# Fitting a minibinder to methylenetetrahydrofolate reductase

A surface that mixes oily side chains with lysines and asparagines asks two things of a binder: cover the nonpolar parts, and leave the polar groups either paired or open to water. This site on methylenetetrahydrofolate reductase from Bacillota poses that problem to a 78-residue minibinder. All structures and outcomes here are computed, not measured.

Target sequence: MLIPRFLTSWMPESDPVKYTVVSPCSDSVDAQLAKMERKVAAGAEYFQTQAVFAPEKFIKFMEQAKQFGKPVQVGIIIPKSAGMAKFMNNNVAGIHVPDEMLEELKADKEKTKAGITGVEIAARIIKECKPYCQGVHIMALGWESKIPDLLKLAEI

Starting binder: GIDREVEVDDEDALWEALADASERPDEVVRIRLPPSLRDLRIRLRDDDGVTHLEVGLDEDPDEDGDLVVNGRNLTRVR

Structure prediction before any mutation:
Amino acid sequence: MLIPRFLTSWMPESDPVKYTVVSPCSDSVDAQLAKMERKVAAGAEYFQTQAVFAPEKFIKFMEQAKQFGKPVQVGIIIPKSAGMAKFMNNNVAGIHVPDEMLEELKADKEKTKAGITGVEIAARIIKECKPYCQGVHIMALGWESKIPDLLKLAEI
Amino acid sequence: GIDREVEVDDEDALWEALADASERPDEVVRIRLPPSLRDLRIRLRDDDGVTHLEVGLDEDPDEDGDLVVNGRNLTRVR
């Protein structure tokens, strides 16, 4: 058995039998917990979440989800712009970027275009979530070059 | 037909155009992409765990670099 460590990944997982995605920020946490229970019974070895922008919802979800005894990586997207965040809010199930973060992304467009604002937001989310999970999975979406700065700022 | 056209110069403008399209489900929008964005693929996880989420229609941008979308098709990509 490997010694537990904080699992950091950003490459797409190619073995779908080993993992399943859950959405801790969805409107129906009970449905997501039931999904986890079914997937564990079906052989899932670990879980990754849909991108989290509300750490308090993730933490609340993990207080229940820890009963299943499987590692969970919090899903992270570095938000590229307020437009991207609005698009995701409108079109991607399980993603809810709060208005405060949209305002952060709009406040300094040059900083946001450079990826600095998005990295700061993502790092803050990771810091708040990491005591309650076993790793992070970064959905880089073309910003693989920002990952080293993100890991450094998030202290992982 | 096409109800409106928008030209985008960078990825940020593309996200704004897609967000605007999602709010107008009855409009068909032609989004003109610069060469630097013609190969862009946006894949997010769905809540069933394995399926890829694609932005826009099922097809790649056309040979002129145009992406043709409407808000109803965008909302069904999740």
């Amino acid at each position: 058995m490997l010694i537990p460590r904080f699992l950091t990944s950003w490459m797409p997982e190619s073995d779908p039998v080993k993992y399943t995605v859950v959405s801790p920020c969805s409107d129906s946490v009970d449905a997501q917990l039931a999904k986890m229970e079914r997937k564990v019974a079906a052989g899932a070895e670990y879980f990754q979440t849909q991108a989290v922008f509300a750490p308090e919802k993730f933490i609340k979800f993990m207080e229940q989800a820890k009963q299943f005894g499987k590692p969970v990586q919090v899903g992270i997207i570095i938000p590229k712009s307020a437009g991207m965040a609005k698009f995701m809010n409108n079109n991607v199930a399980g993603i809810h970027v709060p208005d405060e973060m949209l305002e952060e992304l709009k406040a300094d467009k040059e900083k946001t275009k450079a990826g600095i604002t998005g990295v700061e937001i993502a790092a803050r989310i990771i810091k708040e979530c990491k005591p309650y999970c076993q790793g992070v999975h970064i959905m880089a979406l073309g910003w693989e070059s920002k990952i080293p700065d993100l890991l450094k700022l998030a202290e992982i | 037909g096409i109800d409106r056209e928008v030209e985008v110069d960078d990825e940020d403008a593309l996200w704004e155009a897609l967000a605007d399209a999602s709010e107008r489900p009855d409009e068909v929008v032609r989004i003109r992409l610069p060469p630097s964005l013609r190969d862009l693929r946006i894949r997010l996880r769905d809540d069933d765990g394995v399926t890829h989420l694609e932005v826009g229609l099922d097809e790649d941008p056309d040979e002129d670099g145009d992406l043709v979308v409407n808000g109803r098709n965008l909302t069904r990509v999740r």

At the outset, the binder's first helix lies against the target helix around Phe87, while its strands reach toward the target's Val21, Val92 and Leu141. Each step mutates the best design so far.

## 1. A19R and S22P

In the binder's helix, Ala19 rests against target Lys86 and Phe87, and Ser22 hydrogen-bonds to target Asn90 and Asn91. Does the A19R/S22P variant hold on as well as before?

No, it is predicted to hold on far less well, and no reliable bound arrangement emerges. Arginine may crowd a tight spot, or proline may disrupt the helix.

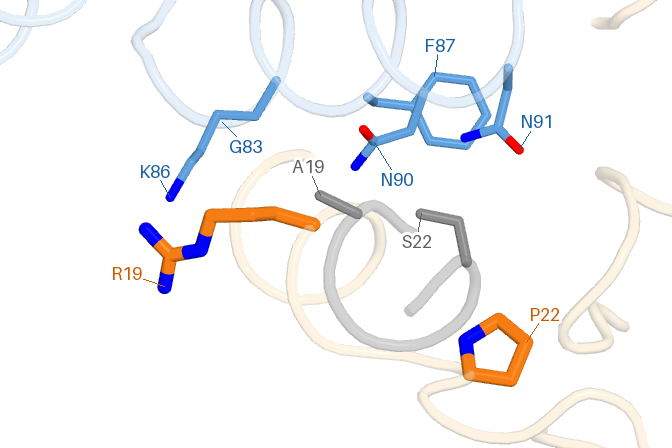
A19R and S22P, with old side chains gray, new ones orange, and target residues including Lys86, Phe87 and Asn90 blue. The close-ups each come from a single predicted structure, whose polar contacts are dashed; the text goes by what most predictions agree on, which may be fewer bonds.

## 2. V50A and L53A

On the binder's fourth strand, Val50 has no stable partner and Leu53 leans on target Val92. Do V50A and L53A weaken or strengthen the association?

Neither, in the prediction, so the starting design stays. Ala50 grazes target Pro16 and Ala53 loses Val92, suggesting that this leucine contact is dispensable in the current pose.

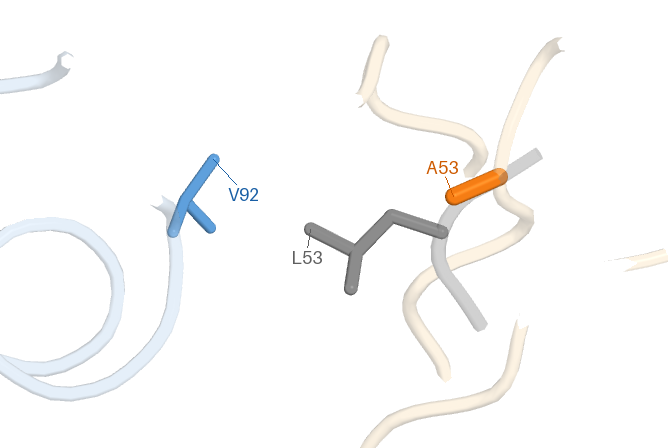
L53A beside target Val92.

## 3. E23W and L53W

The binder's helical Glu23 forms a salt bridge with target Lys86, and Leu53 again meets target Val92. If E23W and L53W were the only differences, would binding remain the same?

No, it is expected to decrease. Trp53 reaches target Phe87 and Val92, but Trp23 only brushes target Asn90, and binder Glu16 takes over the salt bridge. The added bulk may fit poorly at either position.

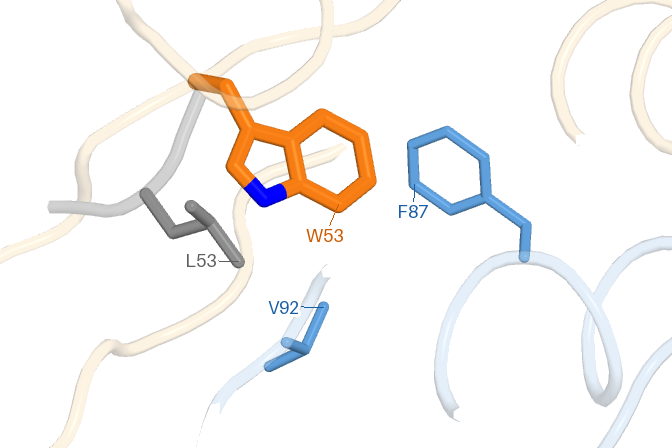
L53W with target Phe87 and Val92.

## 4. D46E and R72N

Asp46, on the binder's third strand, just reaches target Val21, while its loop residue Arg72 has no lasting contact. Is the binder improved by D46E and R72N?

It appears so: predicted binding is far better, and both mutations carry forward. Glu46 has no steady partner and Asn72 only skims target Asn91, but the whole binder shifts. Its Asp48 gains a backbone hydrogen bond to target Lys35 and a salt bridge to target Lys39, and its Glu16 replaces Glu23 as the partner of target Lys86. The gain probably comes from this reseating, though neither mutation can be credited alone.

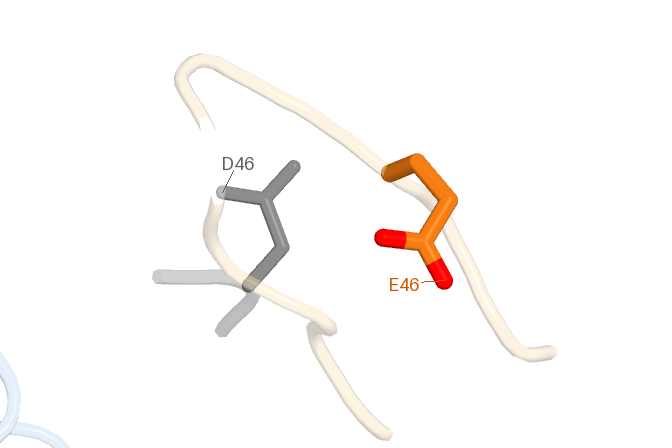
D46E, with the old binder laid onto the new pose and no target residue close enough to draw.

## 5. V50S and E54Q

In the new pose, binder Val50 sits against target Val21, and Glu54, on the same strand, lightly touches target Leu141. V50S with E54Q: keep or toss?

Toss; modelled binding worsens greatly. Neither new residue holds a contact, and the binder moves, separating its Leu44 from target Phe87 and breaking the backbone bond to target Lys35. Serine is plausibly too small and polar to replace valine here.

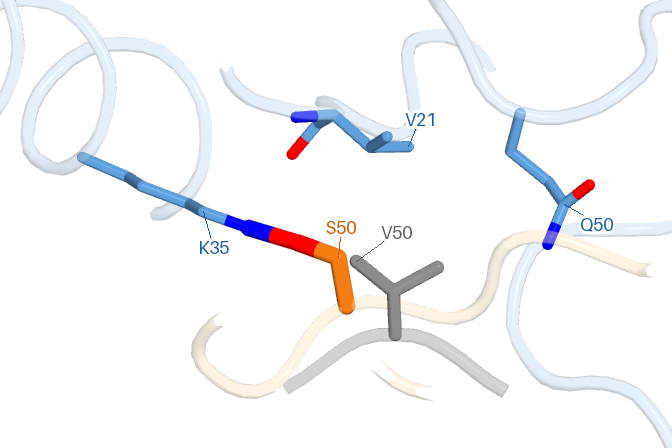
V50S with target Val21, Lys35 and Gln50.

## 6. L18W and E23Q

On the binder's helix, Leu18 presses on target Phe87, and Glu23 now only grazes target Asn90. Does the L18W/E23Q variant keep its grip?

No, its predicted grip is much weaker. Both replacements keep those partners, but binder Ser22 loses its hydrogen bond to Asn90. Tryptophan may nudge the helix, or the lost negative charge may matter near target Lys86.

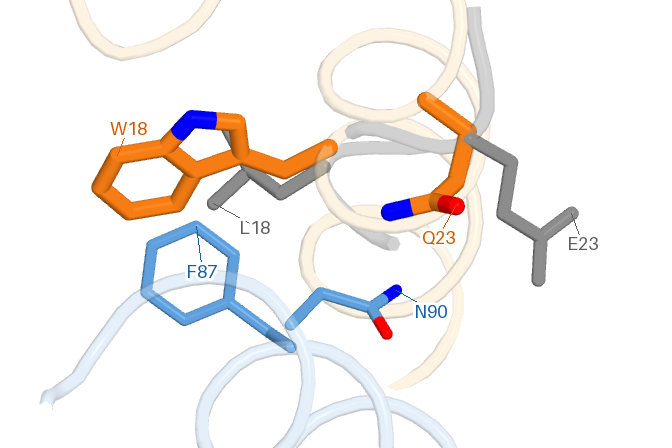
L18W and E23Q with target Phe87 and Asn90.

## 7. E16S and H52V

The binder's helical Glu16 lies against target Gly83, hydrogen-bonds to its backbone and pairs with target Lys86. Binder His52, on the fourth strand, brushes target Val21. Do E16S and H52V weaken or strengthen the association?

They weaken it sharply in the prediction. Ser16 hardly reaches Gly83, and Val52 has no stable contact. Binder Glu23 picks up Lys86, but apparently cannot make up for a short, neutral residue at 16, the missing histidine, or both.

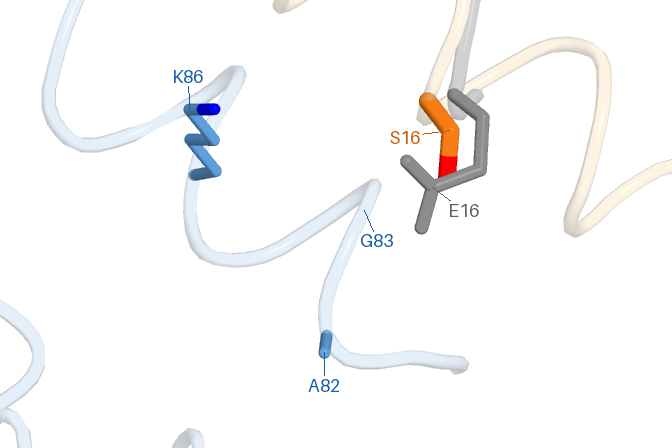
E16S with target Ala82, Gly83 and Lys86.

## 8. G56F

Gly56, on the binder's fourth strand, makes no regular contact with the target. If G56F were the only difference, would binding remain the same?

No, computed binding falls steeply. Phe56 finds no partner either, yet the pose changes, and the binder loses Leu44's contact with target Phe87 and the backbone bond to target Lys35. Glycine's small size or backbone freedom may be needed to position the strands.

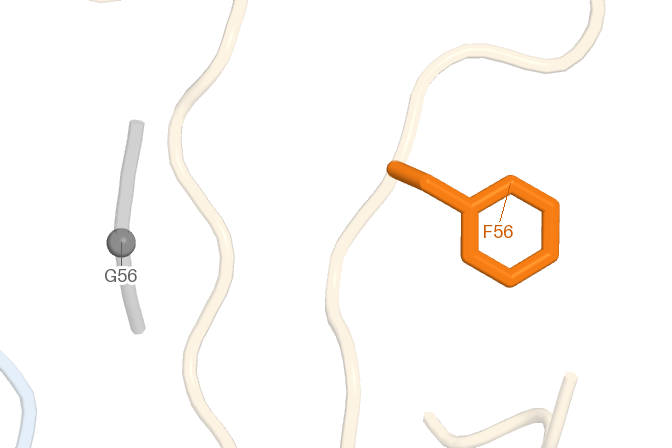
G56F, with the old binder overlaid on the new pose and no target residue near enough to show.

## 9. W15Y and V50L

The binder's helical Trp15 spreads across target Gly83, Met84 and Phe87, while its Val50 meets target Val21. Is the binder improved by W15Y and V50L?

It appears not; predicted binding is far worse. Leu50 still meets Val21, but Tyr15 covers only Gly83 and Met84. The smaller ring's loss of Phe87 is a likely cause, although the larger leucine could contribute.

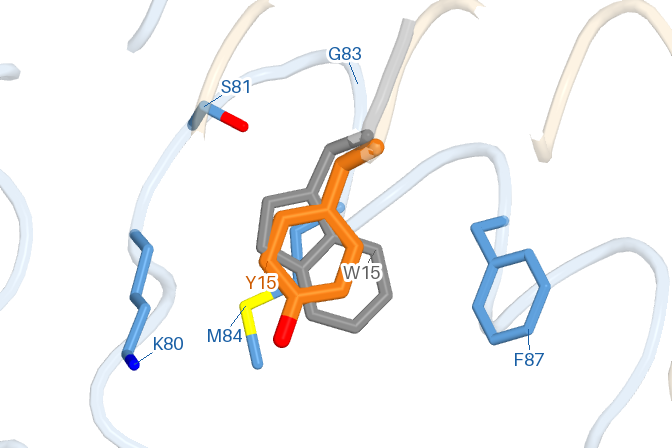
W15Y near target Gly83, Met84 and Phe87.

## 10. W15M and V55N

Binder Trp15 covers that same patch, and Val55, on the fourth strand, rests on target Leu141. W15M with V55N: keep or toss?

Toss; modelled binding is much worse, with no convincing placement on the target. Methionine lacks a broad, flat ring and asparagine is polar, so two nonpolar contacts may suffer at once.

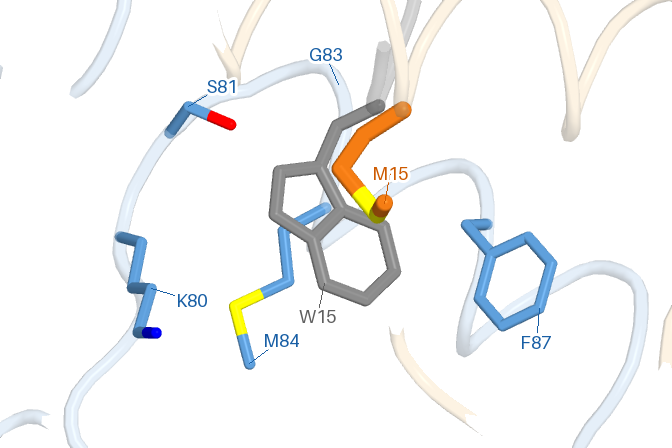
W15M near target Gly83, Met84 and Phe87.

## 11. D10K and E23L

Asp10, in a binder loop, forms a salt bridge with target Lys113, while binder Glu23 skims target Asn90. Does the D10K/E23L variant still hold on as well?

No, the prediction is far poorer and settles on no trustworthy pose. Removing two acids and adding a lysine probably sits badly with this lysine-rich surface.

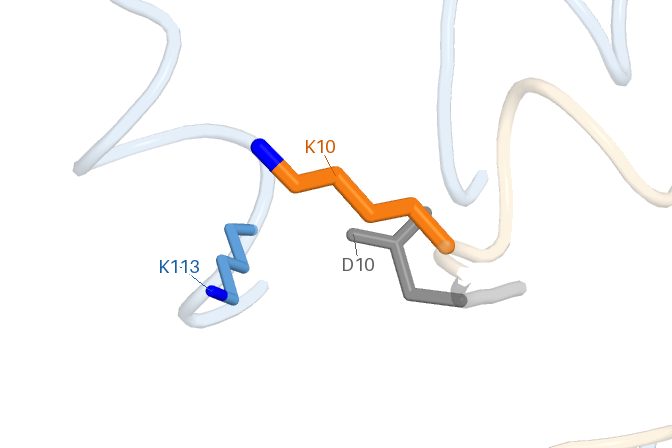
D10K beside target Lys113.

## 12. L44K and V55F

Leu44, on the binder's third strand, contacts target Phe87, and its Val55 contacts target Leu141. Do L44K and V55F weaken or strengthen the association?

They are predicted to weaken it greatly. Lys44 leaves Phe87 to lie against target Asn91 and hydrogen-bond to its backbone, while Phe55 covers target Leu141 and Gly142. These new contacts may not repay the lost nonpolar cover on Phe87, or phenylalanine may be too bulky.

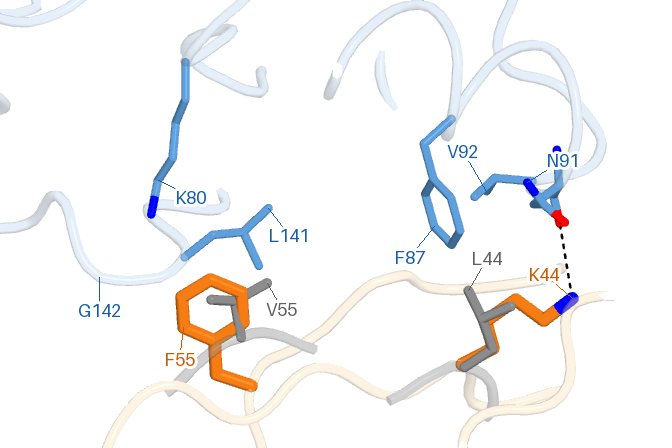
V55F and L44K among target residues including Phe87, Asn91, Leu141 and Gly142.

## 13. L53A

Binder Leu53, which originally leaned on target Val92, now nestles against target Met88 and Leu141. With L53A as the only difference, would binding remain the same?

No, it is expected to drop sharply. Ala53 reaches neither partner, and the binder slips, again losing Leu44's contact with target Phe87 and the backbone bond to target Lys35. The same mutation is tolerated alongside V50A in step 2, so the leucine's value seems to depend on the pose.

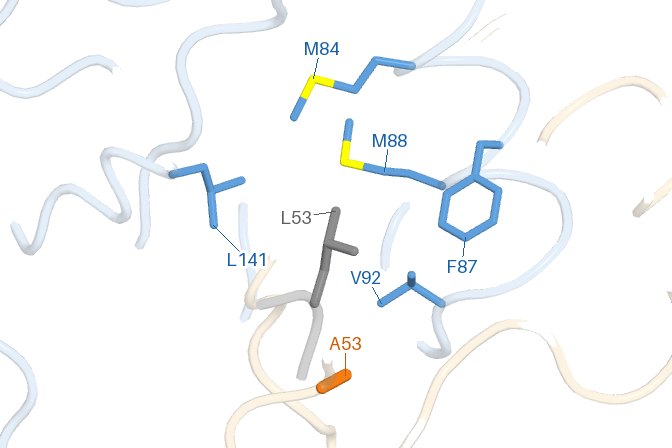
L53A with target residues including Met88, Val92 and Leu141.

## 14. E16K

Binder Glu16 engages the backbone of target Gly83 and the charge of target Lys86. Is the binder improved by E16K?

It appears not; computed binding worsens. Lys16 merely brushes Gly83, leaving binder Glu23 to pair with Lys86. This single mutation suggests that an acid suits the start of the target helix better than a base does.

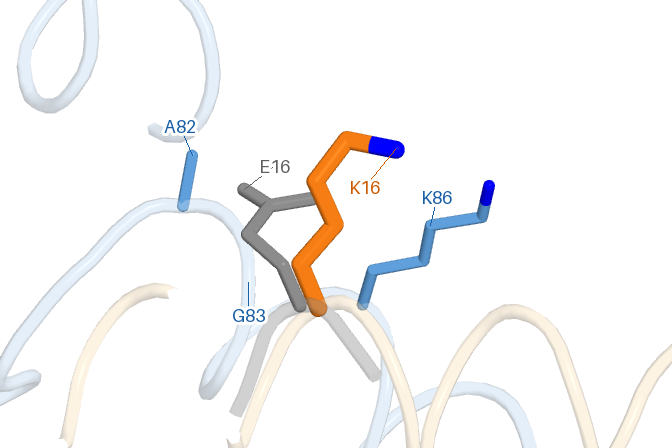
E16K with target Ala82, Gly83 and Lys86.

## 15. G65S

Gly65, on the binder's fifth strand, has no persistent target contact. G65S: keep or toss?

Keep; predicted binding improves, making this the best design so far. Ser65 gains no target partner, and binder Glu16 even loses its salt bridge to target Lys86. The contacts do not explain the gain.

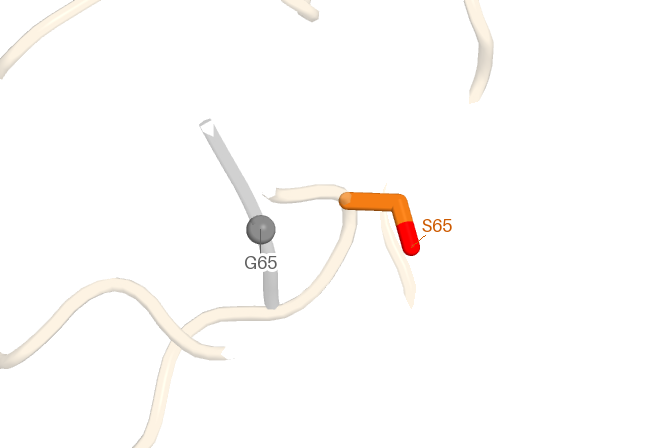
G65S, with no target residue close enough to draw.

## 16. E16D and R76Y

Binder Glu16 retains its hydrogen bond to target Gly83, while Arg76, on the binder's sixth strand, has no steady partner. Does the E16D/R76Y variant hold on as well as before?

Yes, and even better in the prediction, so both mutations carry forward. Asp16 only grazes Gly83, Tyr76 makes no lasting contact, and binder Glu23 settles against target Lys86. Unlike serine or lysine, aspartate preserves the negative charge, which may matter more than the hydrogen bond. Either mutation could account for the improvement.

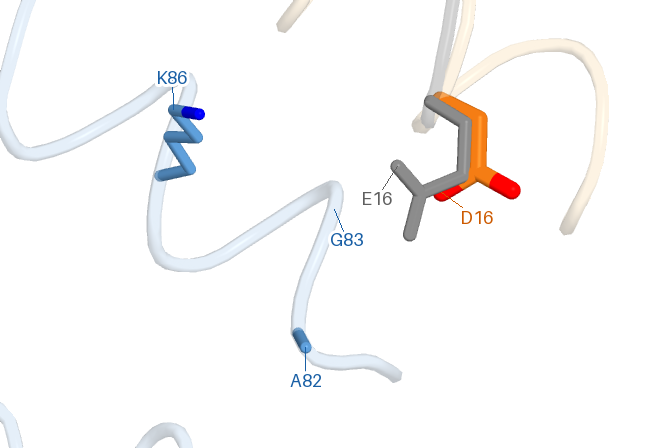
E16D with target Ala82, Gly83 and Lys86.

## 17. W15I and H52L

Binder Trp15 still spans target Gly83, Met84 and Phe87, and binder His52 just reaches target Val21. Do W15I and H52L weaken or strengthen the association?

They weaken the modelled association severely, leaving no dependable pose. Isoleucine probably cannot cover the area that tryptophan does, though the change at 52 may share the blame.

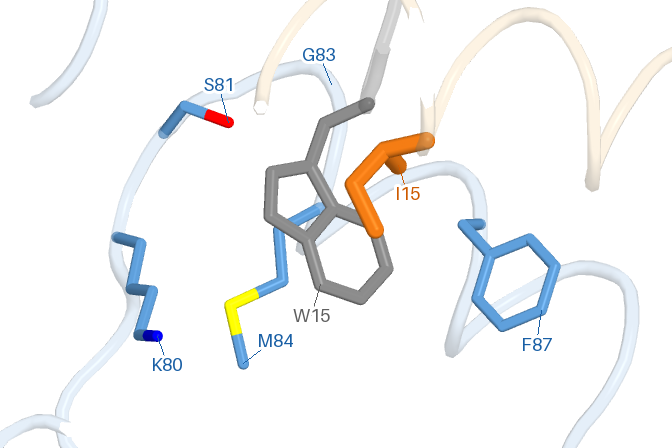
W15I near target Gly83, Met84 and Phe87.

## 18. V55I

Binder Val55 lies against target Leu141. If V55I were the only difference, would binding remain the same?

Yes, predicted binding is about the same, and valine stays. Ile55 keeps the Leu141 contact, although binder Glu23 loses its salt bridge to target Lys86. The site seems to accept a slightly larger branched side chain without rewarding it.

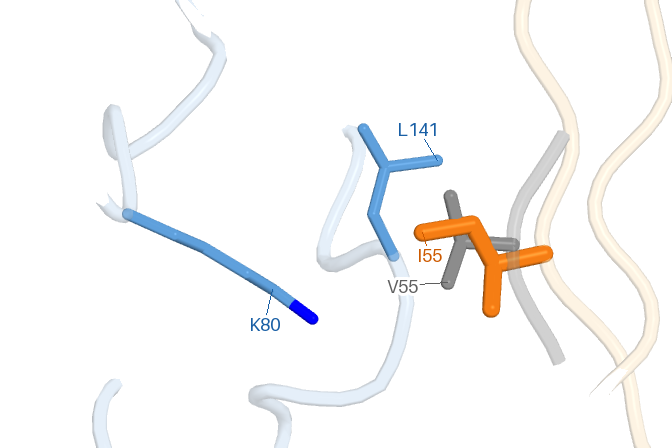
V55I with target Lys80 and Leu141.

## What this target wants

The best design overall comes from step 16 and carries E16D, D46E, G65S, R72N and R76Y. It is predicted to bind far better than the start, with a confidently modelled interface.

Final binder: GIDREVEVDDEDALWDALADASERPDEVVRIRLPPSLRDLRIRLREDDGVTHLEVGLDEDPDEDSDLVVNGNNLTYVR

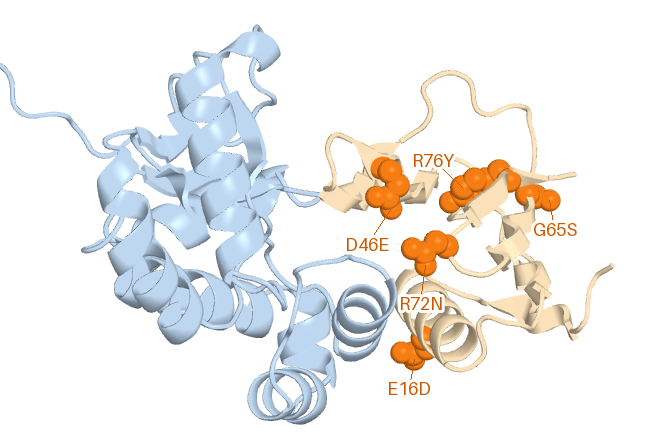
The final complex, with the target pale blue, the binder pale orange and side chains that differ from the start as orange spheres.

The predictions favor a nonpolar center in which binder Trp15, Leu18 and Leu44 surround target Phe87. Every variant lacking Trp15 fares far worse, though each carries a second mutation. On the binder's fourth strand, medium-sized aliphatic residues suit the surface: Val50 against target Val21, Leu53 against target Met88 and Leu141, and valine or isoleucine at 55. Of these, Leu53 has the clearest support.

Around that center, the predictions favor acids facing the target's lysines: binder Asp10 with Lys113, Glu11 with Lys80, Glu23 with Lys86, and Asp48 with Lys35 and Lys39, plus an acid at 16. Binder Ser22 and Asn72 hydrogen-bond to target Asn90 and Asn91 respectively, and binder Thr51 makes a backbone hydrogen bond with target Gln50.

The computed outcomes argue against lysine in place of those acids, polar residues at the nonpolar contacts, bulk or proline on the helix's contact face, and a large side chain at binder position 56. They also favor looking beyond direct contacts, since the largest gain comes from a pair of mutations that scarcely touch the target yet change how the binder sits.